User: A lone tryptophan sits on a helix of my target, a DUF4224 domain-containing protein from Betaproteobacteria. How does a nanobody meet it and the surface around it?

The target sequence is: MSSIRINKEELIELTGKQQTSAQVKWFKQHLNINIACDAKGPILNHAIYSELLKKQYGLIPEAPNAVKRPQVILRN

The starting nanobody is: QVQLVESGGGLVQAGGSLRLSCAASGYTSSILMMGWFRQAPGKEREGVAAMDLVLGITLYADSVKGRFTISRDKGKNTVYLQMDSLKPEDTATYYCAASSTPDLGSDDAQWGQGTQVTVSS

Modelled complex:
């Protein structure tokens, strides 16, 4: 399930930040995206995070992505 | 400070395999990304494979996908690069890198001293 949402505990471990606003700032600073939030915090799944890392490194994610290319690039 | 110790390089015939290891020690609790770069003589350093240590997401260069596998030891800050179906063009010095940010190629990333991989035809 490569589309599984990254949960609250994973977001804390990944960003080192406990508060939603700090996590949003972290994503802007390090991945240059304005990440959307809902009541559970930043909305991010594994597939989208993999694509952000791919753009950072020019490398290809391992998981086979059959068809979709829904990745939306957010500006500063 | 983090220190990286690479091992596993060597000379191998085309079609053969090698397994590189990179063990991180020191102040390792902040490491987010680990991965491998390589540089052949006269060429720019290029990314080979990388792993996000929090989520386990793996990334590969097109030229190595399907042949190389990055993995980690869950109890340790050690990553491996299994290199199968090696080709002469894989000949390079392979460097391990680690970073506390998503940008493994940044100036803040820590690098090992490199290990030589030579693939003969």
């Amino acid at each position: 399930m490569s589309s599984i949402r990254i949960n609250k505990e994973e977001l804390i471990e990944l960003t080192g930040k406990q508060q939603t606003s700090a996590q949003v700032k972290w994503f802007k600073q390090h991945l240059n995206i304005n990440i959307a939030c809902d009541a559970k915090g930043p909305i991010l799944n594994h597939a989208i995070y993999s694509e952000l890392l791919k753009k950072q490194y020019g490398l290809i994610p391992e998981a086979p992505n059959a068809v979709k290319r829904p990745q939306v690039i957010l500006r500063n | 400070q983090v220190q990286l110790v690479e091992s596993g390089g060597g000379l191998v015939q085309a079609g053969g395999s090698l397994r590189l290891s990179c063990a991180a020690s020191g102040y390792t609790s902040s490491i987010l990304m680990m991965g491998w770069f390589r540089q052949a003589p006269g060429k720019e350093r290029e990314g080979v494979a990388a792993m996000d240590l929090v989520l386990g997401i793996t990334l590969y260069a097109d030229s190595v996908k399907g042949r190389f596998t990055i993995s980690r030891d869950k109890g340790k800050n050690t990553v491996y690069l299994q290199m199968d179906s090696l080709k002469p063009e894989d000949t390079a010095t392979y460097y391990c890198a680690a970073s506390s940010t998503p940008d493994l190629g940044s100036d803040d990333a820590q690098w090992g001293q490199g290990t030589q991989v030579t693939v003969s035809s």

Expert: That tryptophan is the target's W26, with both chains numbered sequentially rather than by an antibody scheme. The nanobody's L32 in CDR1 and P102 in CDR3 rest against it. In CDR2, V54 and L55 meet the target's L14, while D52, I57 and L59 spread across a helix bearing the target's Y49, L53 and Y57.

Every verdict on binding here, like every structure, comes from computation rather than measurement. Each candidate is built on the running best and compared with it.

User: What happens with P102F in CDR3?

Expert: It ranks far lower. The proline nestles against the target's W26, H30 and L31, whereas the phenylalanine version yields no reliable binding mode. A compact, rigid residue probably suits this spot better than a large aromatic ring, though there are no trustworthy new contacts to confirm that.

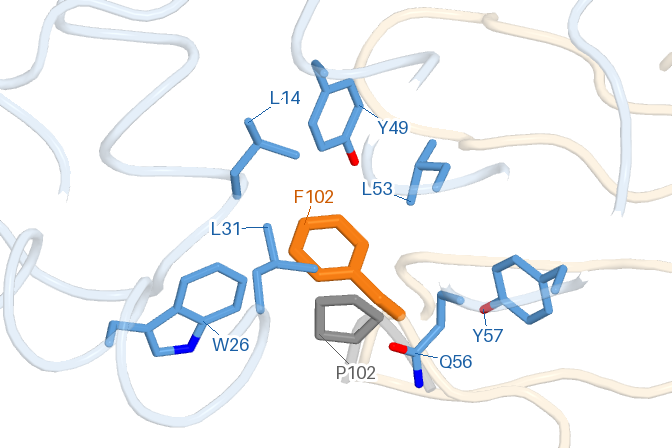
P102F near the target's W26, L31 and L53, with the old side chain gray, the new one orange and target residues blue. The close-ups each come from a single predicted structure, whose polar contacts are dashed; a bond that most other predictions lack is treated as absent in the text.

User: And L32R+D52E+P102V+D103L, across all three loops?

Expert: That candidate underperforms in silico. R32 leaves the target's W26 and only grazes E13 and L14. E52 still lies against the target's Y49 and L53 but lacks the aspartate's hydrogen bond to Y49. V102 keeps the target's W26 and L31 and trades H30 for L53, while L103 sits more firmly on Q56. The binder's L59 also loses the target's Y57. No single substitution can be blamed.

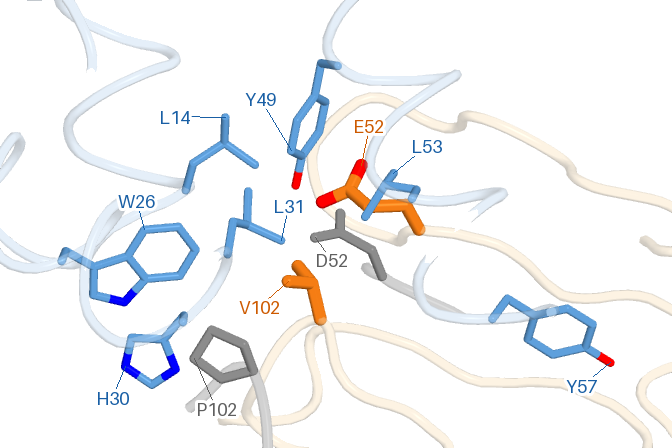
P102V and D52E with the target's W26, H30, L31, Y49 and L53.

User: How does L59E in CDR2 fare?

Expert: It ranks lower. The leucine covers the target's L53, K54 and Y57. Glutamate keeps K54 and hydrogen-bonds to S50, but gives up L53 and Y57. The pose moves, bringing the binder's I57 onto the target's H46, and the binder's K65 near the similarly charged K54. The new polar contact apparently does not repay the lost hydrophobic ones.

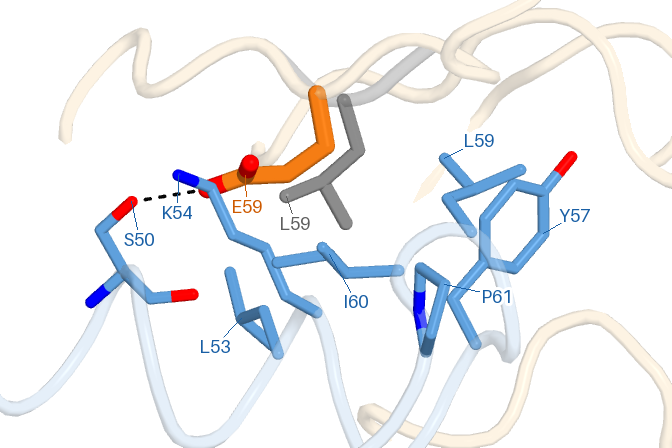
L59E beside the target's S50, L53, K54 and Y57.

User: What about V54H, also in CDR2?

Expert: The histidine underperforms in silico. Valine fits against the target's E13 and L14, while the ring just brushes E13. The nanobody repositions, and its L55 loses the target's I6. This suggests that a larger, more polar group is hard to seat here.

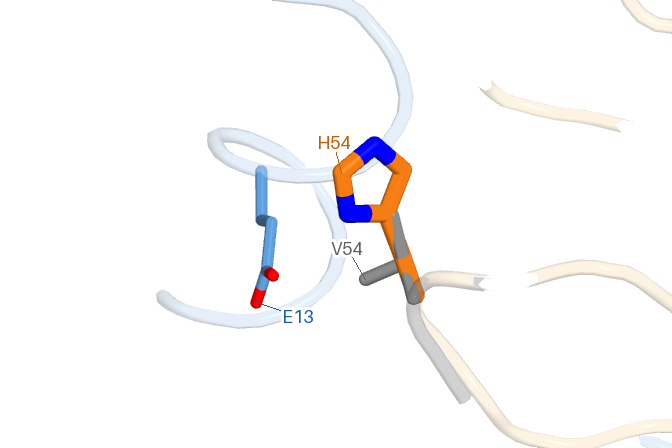
V54H by the target's E13, with the old binder laid onto the new pose.

User: Does T58Q in the same loop change anything?

Expert: The ranking stays about level. Neither threonine nor glutamine makes a lasting contact with the target, which probably explains the indifference. The starting design remains the running best.

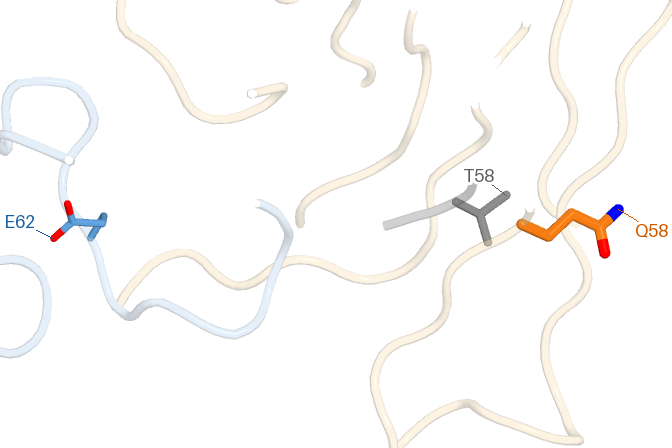
T58Q shown with the target's E62.

User: Where does L55Y land?

Expert: It ranks lower. The binder's L55 sits among the target's I6, E10, L14, H46 and Y49, and with tyrosine there the complex cannot be placed with confidence. Such a surrounded position may lack room for an aromatic ring and its hydroxyl.

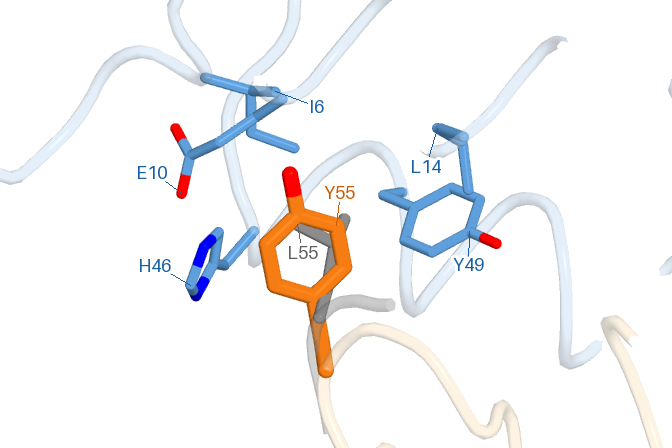
L55Y among the target's I6, E10, L14, H46 and Y49.

User: What does V54T do?

Expert: Threonine underperforms valine in silico. Both touch the target's E13 and L14, so the contacts alone do not explain it. The two have nearly the same shape, and swapping a methyl for a hydroxyl may be costly beside the target's leucine.

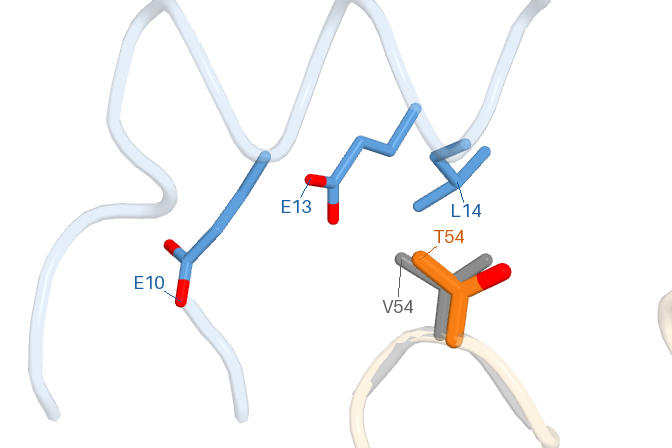
V54T next to the target's E10, E13 and L14.

User: And V54Y?

Expert: This one ranks lower. Valine's fit against the target's E13 and L14 gives way to an uncertain pose. Taken with histidine and threonine, the result suggests that the binder's position 54 prefers something both small and nonpolar.

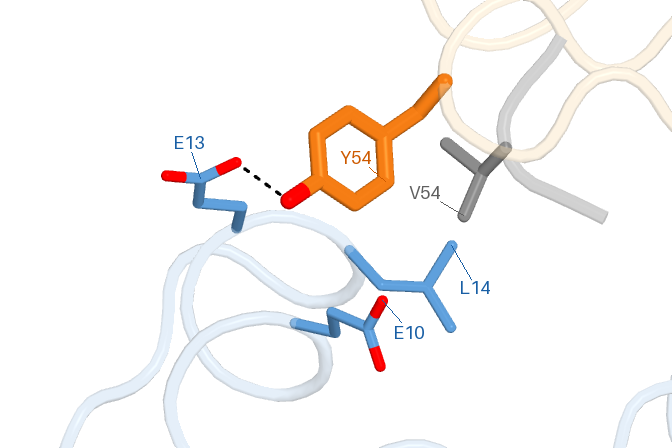
V54Y with the target's E10, E13 and L14.

User: How about L55I?

Expert: It outperforms the starting design in silico and becomes the running best. The pose adjusts, and isoleucine keeps the target's I6, E10, H46 and Y49 while dropping L14. That loss does not itself explain a gain. Isoleucine is as large and hydrophobic as leucine but branches nearer the backbone, which may fit this hollow better.

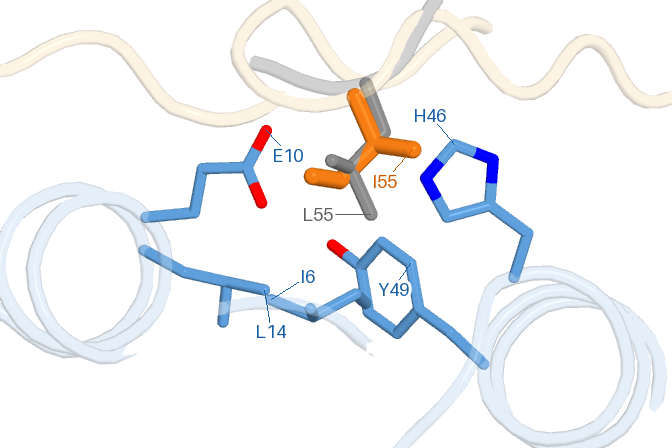
L55I amid the target's I6, E10, L14, H46 and Y49, with the old binder laid onto the new pose.

User: With I55 in place, what comes of L59P?

Expert: The candidate ranks lower. Proline keeps the target's L53 and K54 but exchanges Y57 for the target's own L59, in a loop. As the nanobody resettles, its M33, F37 and I57 pick up the target's L53, Y57 and H46, respectively. However, its I55 loses the target's I6 and its I57 loses L53. Those losses may outweigh the gains in this setting.

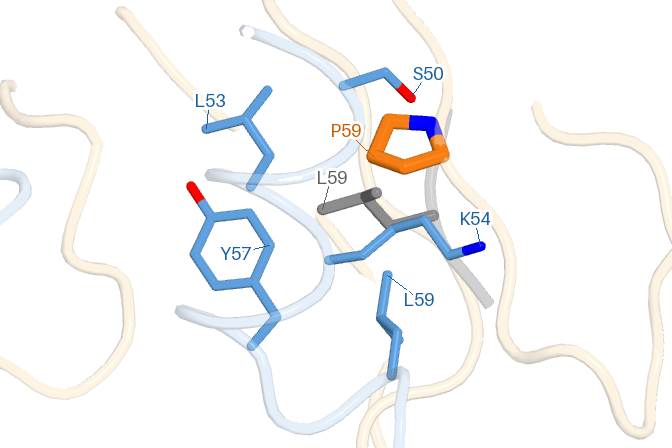
L59P alongside the target's L53, K54, Y57 and L59.

User: What about D103N in CDR3?

Expert: It ranks roughly the same, so it is not carried forward. Aspartate skims the target's Q56, and asparagine rests on it more fully. A change of pose also puts the binder's M33 on the target's L53. The charge at this position seems to matter little.

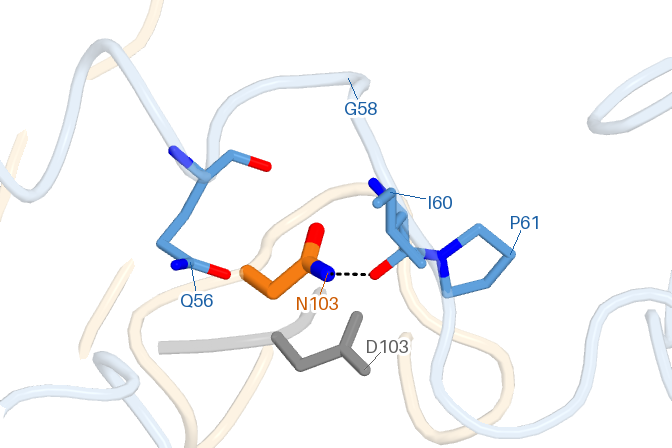
D103N near the target's Q56, G58 and I60.

User: How does D52E do by itself?

Expert: It ranks higher, and the running best now carries L55I+D52E. In the I55 design, aspartate merely lies against the target's Y49. Glutamate hydrogen-bonds to that tyrosine and also reaches L53, plausibly thanks to its extra methylene. The earlier candidate containing D52E had other substitutions and still had L55, so it did not reveal this effect.

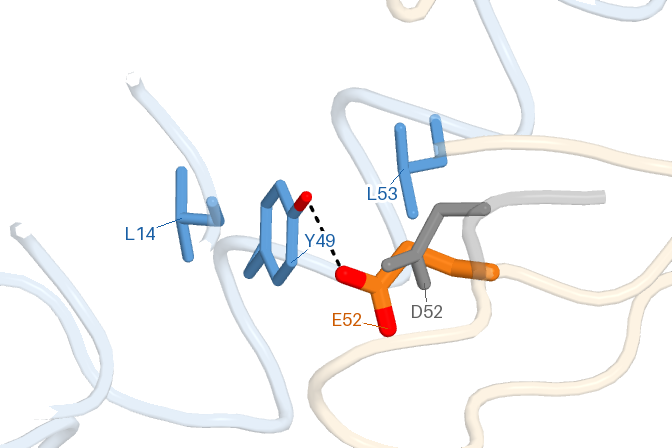
D52E with the target's L14, Y49 and L53.

User: What is the result for L32P in CDR1?

Expert: It underperforms in silico by a wide margin. Leucine bridges the target's L14 and W26, whereas proline hardly reaches L14 and misses W26. In the altered pose, the binder's S30 hydrogen-bonds to the backbone of the target's E13, but E52 loses its bond to the target's Y49. Proline probably leaves the hydrophobic patch uncovered, and it may also distort the loop.

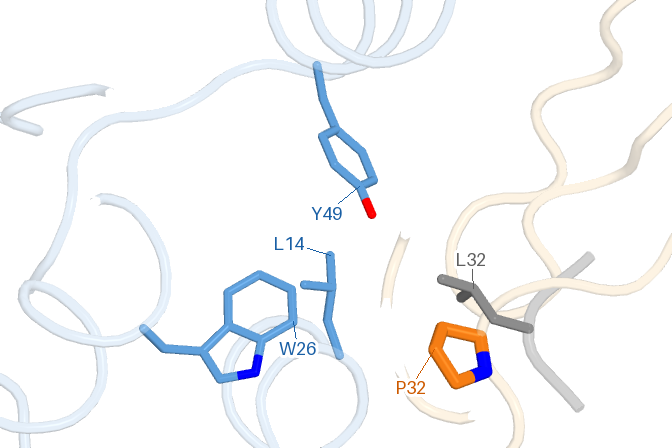
L32P facing the target's L14, W26 and Y49.

User: And L59S?

Expert: Serine ranks lower. In place of leucine's hold on the target's L53, K54 and Y57, it makes only glancing contact with the target's K54 and L59. The pose changes and the binder's P102 gains the target's L53. As with glutamate, a polar side chain seems a poor replacement on this surface.

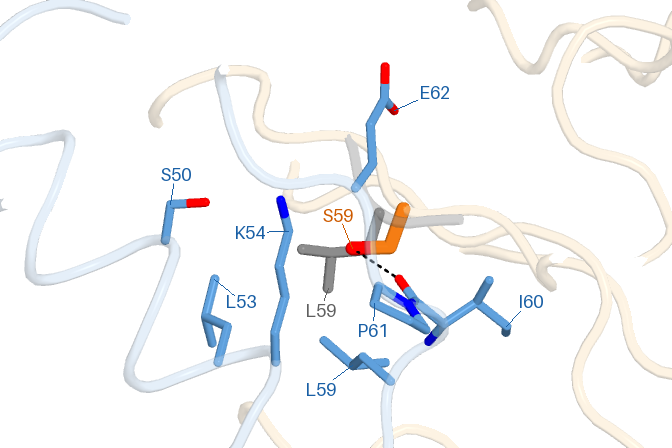
L59S near the target's L53, K54 and L59.

User: How does L32N+E52Q+I55L+S106R compare?

Expert: It ranks far below the running best. N32 hydrogen-bonds to the backbone of the target's L14 but abandons W26. Q52 loses the target's Y49, hydrogen bond included, and lies against L14 and L53. L55 adds the target's L14, while R106 in CDR3, like the serine, has no stable partner. The pose also moves, with the binder's M33 gaining the target's L53 and the two L59 residues meeting. Losing contacts on both aromatic rings is a plausible cause, but the effects cannot be separated.

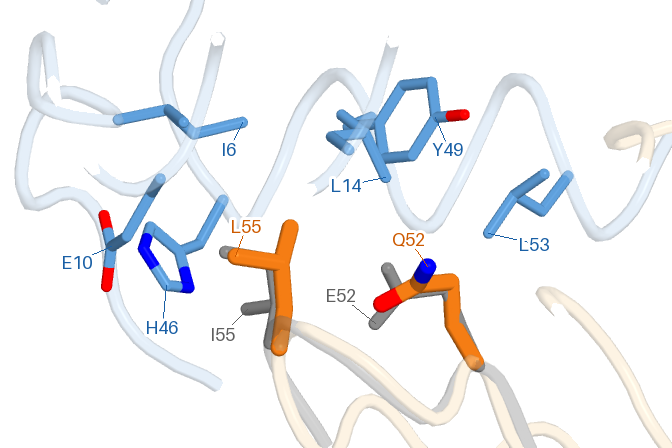
I55L and E52Q with the target's I6, L14, H46, Y49 and L53.

User: What about L59P+T101V+L104P+S106V?

Expert: This combination outperforms the running best in silico and takes its place. P59 leaves the target's L53 and Y57 and sits on the target's K54 and L59. In CDR3, V101 keeps the threonine's contact with the target's H30, P104 keeps the leucine's with Y57, and V106 stays clear of the target. The pose rearranges so that the binder's M33, F37 and I57 gain the target's L53, Y57 and H46, respectively, although E52 loses its hydrogen bond to the target's Y49.

Broader nonpolar packing may account for the gain. L59P alone ranks lower in an earlier background, so the credit belongs to the set.

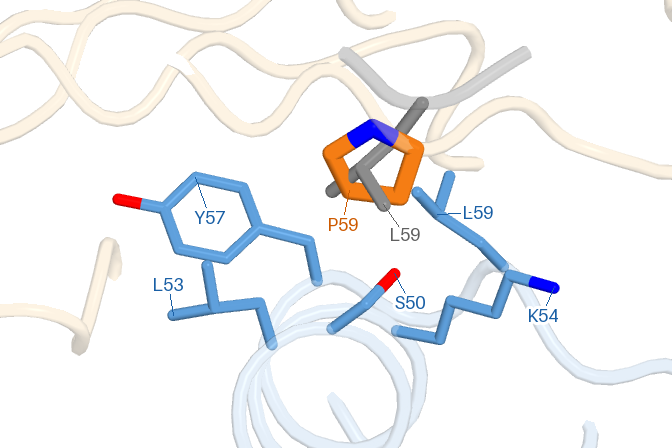
L59P with the target's S50, L53, K54, Y57 and L59.

User: And E52D+I55L+V101I+P104L?

Expert: It ranks much lower. D52 makes a hydrogen bond to the target's Y49 but loses L53, and L55 loses the target's L14 and H46. I101 and L104 stay on the target's H30 and Y57. Elsewhere, the binder's P59 gains the target's L53 and D103 gains Q56, while I57 lets go of L53. Two of these substitutions reverse earlier gains, which may contribute, though none is isolated here. The hydrogen bond is evidently not enough to hold the ranking.

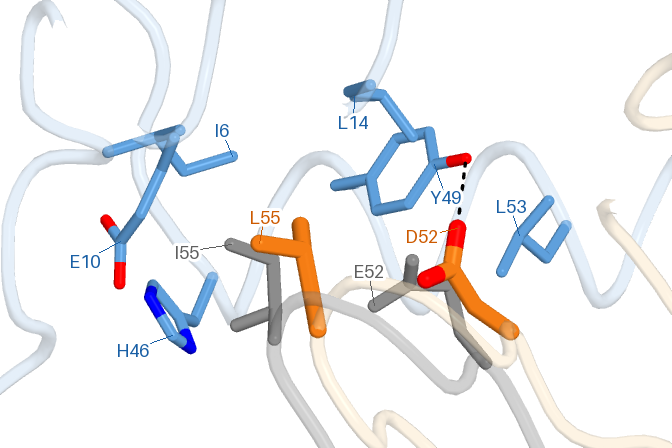
I55L and E52D among the target's I6, L14, H46, Y49 and L53.

User: Which design is best overall?

Expert: The one carrying D52E+L55I+L59P+T101V+L104P+S106V. It ranks far higher than the start and its predicted interface is confident, though real binding is unknown.

Its sequence is: QVQLVESGGGLVQAGGSLRLSCAASGYTSSILMMGWFRQAPGKEREGVAAMELVIGITPYADSVKGRFTISRDKGKNTVYLQMDSLKPEDTATYYCAASSVPDPGVDDAQWGQGTQVTVSS

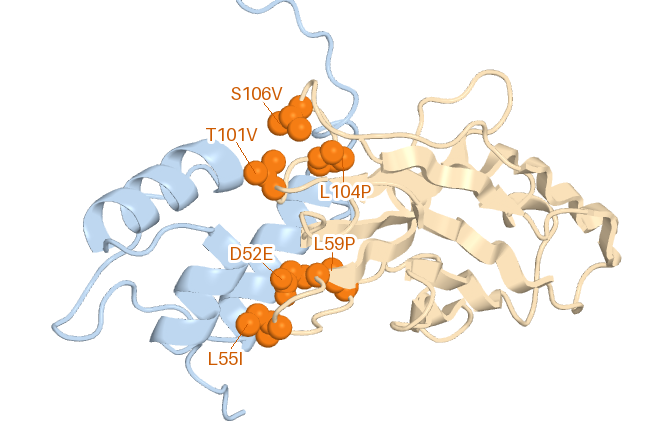
The whole final complex, with the target pale blue, the binder pale orange and side chains that differ from the start as orange spheres.

User: So what does this target want from a binder?

Expert: The predictions favor closely fitted, mostly nonpolar side chains against its helices. Around the target's W26, they favor leucine at binder position 32, spanning to L14, and proline at 102, which also meets the target's H30 and L31 and hydrogen-bonds through its backbone to Q56. In CDR2, they favor a small valine at 54 against the target's E13 and L14, and isoleucine at 55 among I6, E10, L14, H46 and Y49. Glutamate at binder position 52 reaches the target's Y49 and L53, even without a hydrogen bond.

The binder's I57 lies along that same helix, and its M33, F37, A50 and P104 gather around the target's Y57, though these roles are not tested singly. Binder position 59 does best as leucine, or as proline together with V101, P104 and V106. The binder's T58Q and D103N make little difference.

The predictions argue against aromatic rings at binder positions 54, 55 and 102, polar replacements at 54 and 59, proline at 32, and trading hydrophobic contact for a lone hydrogen bond.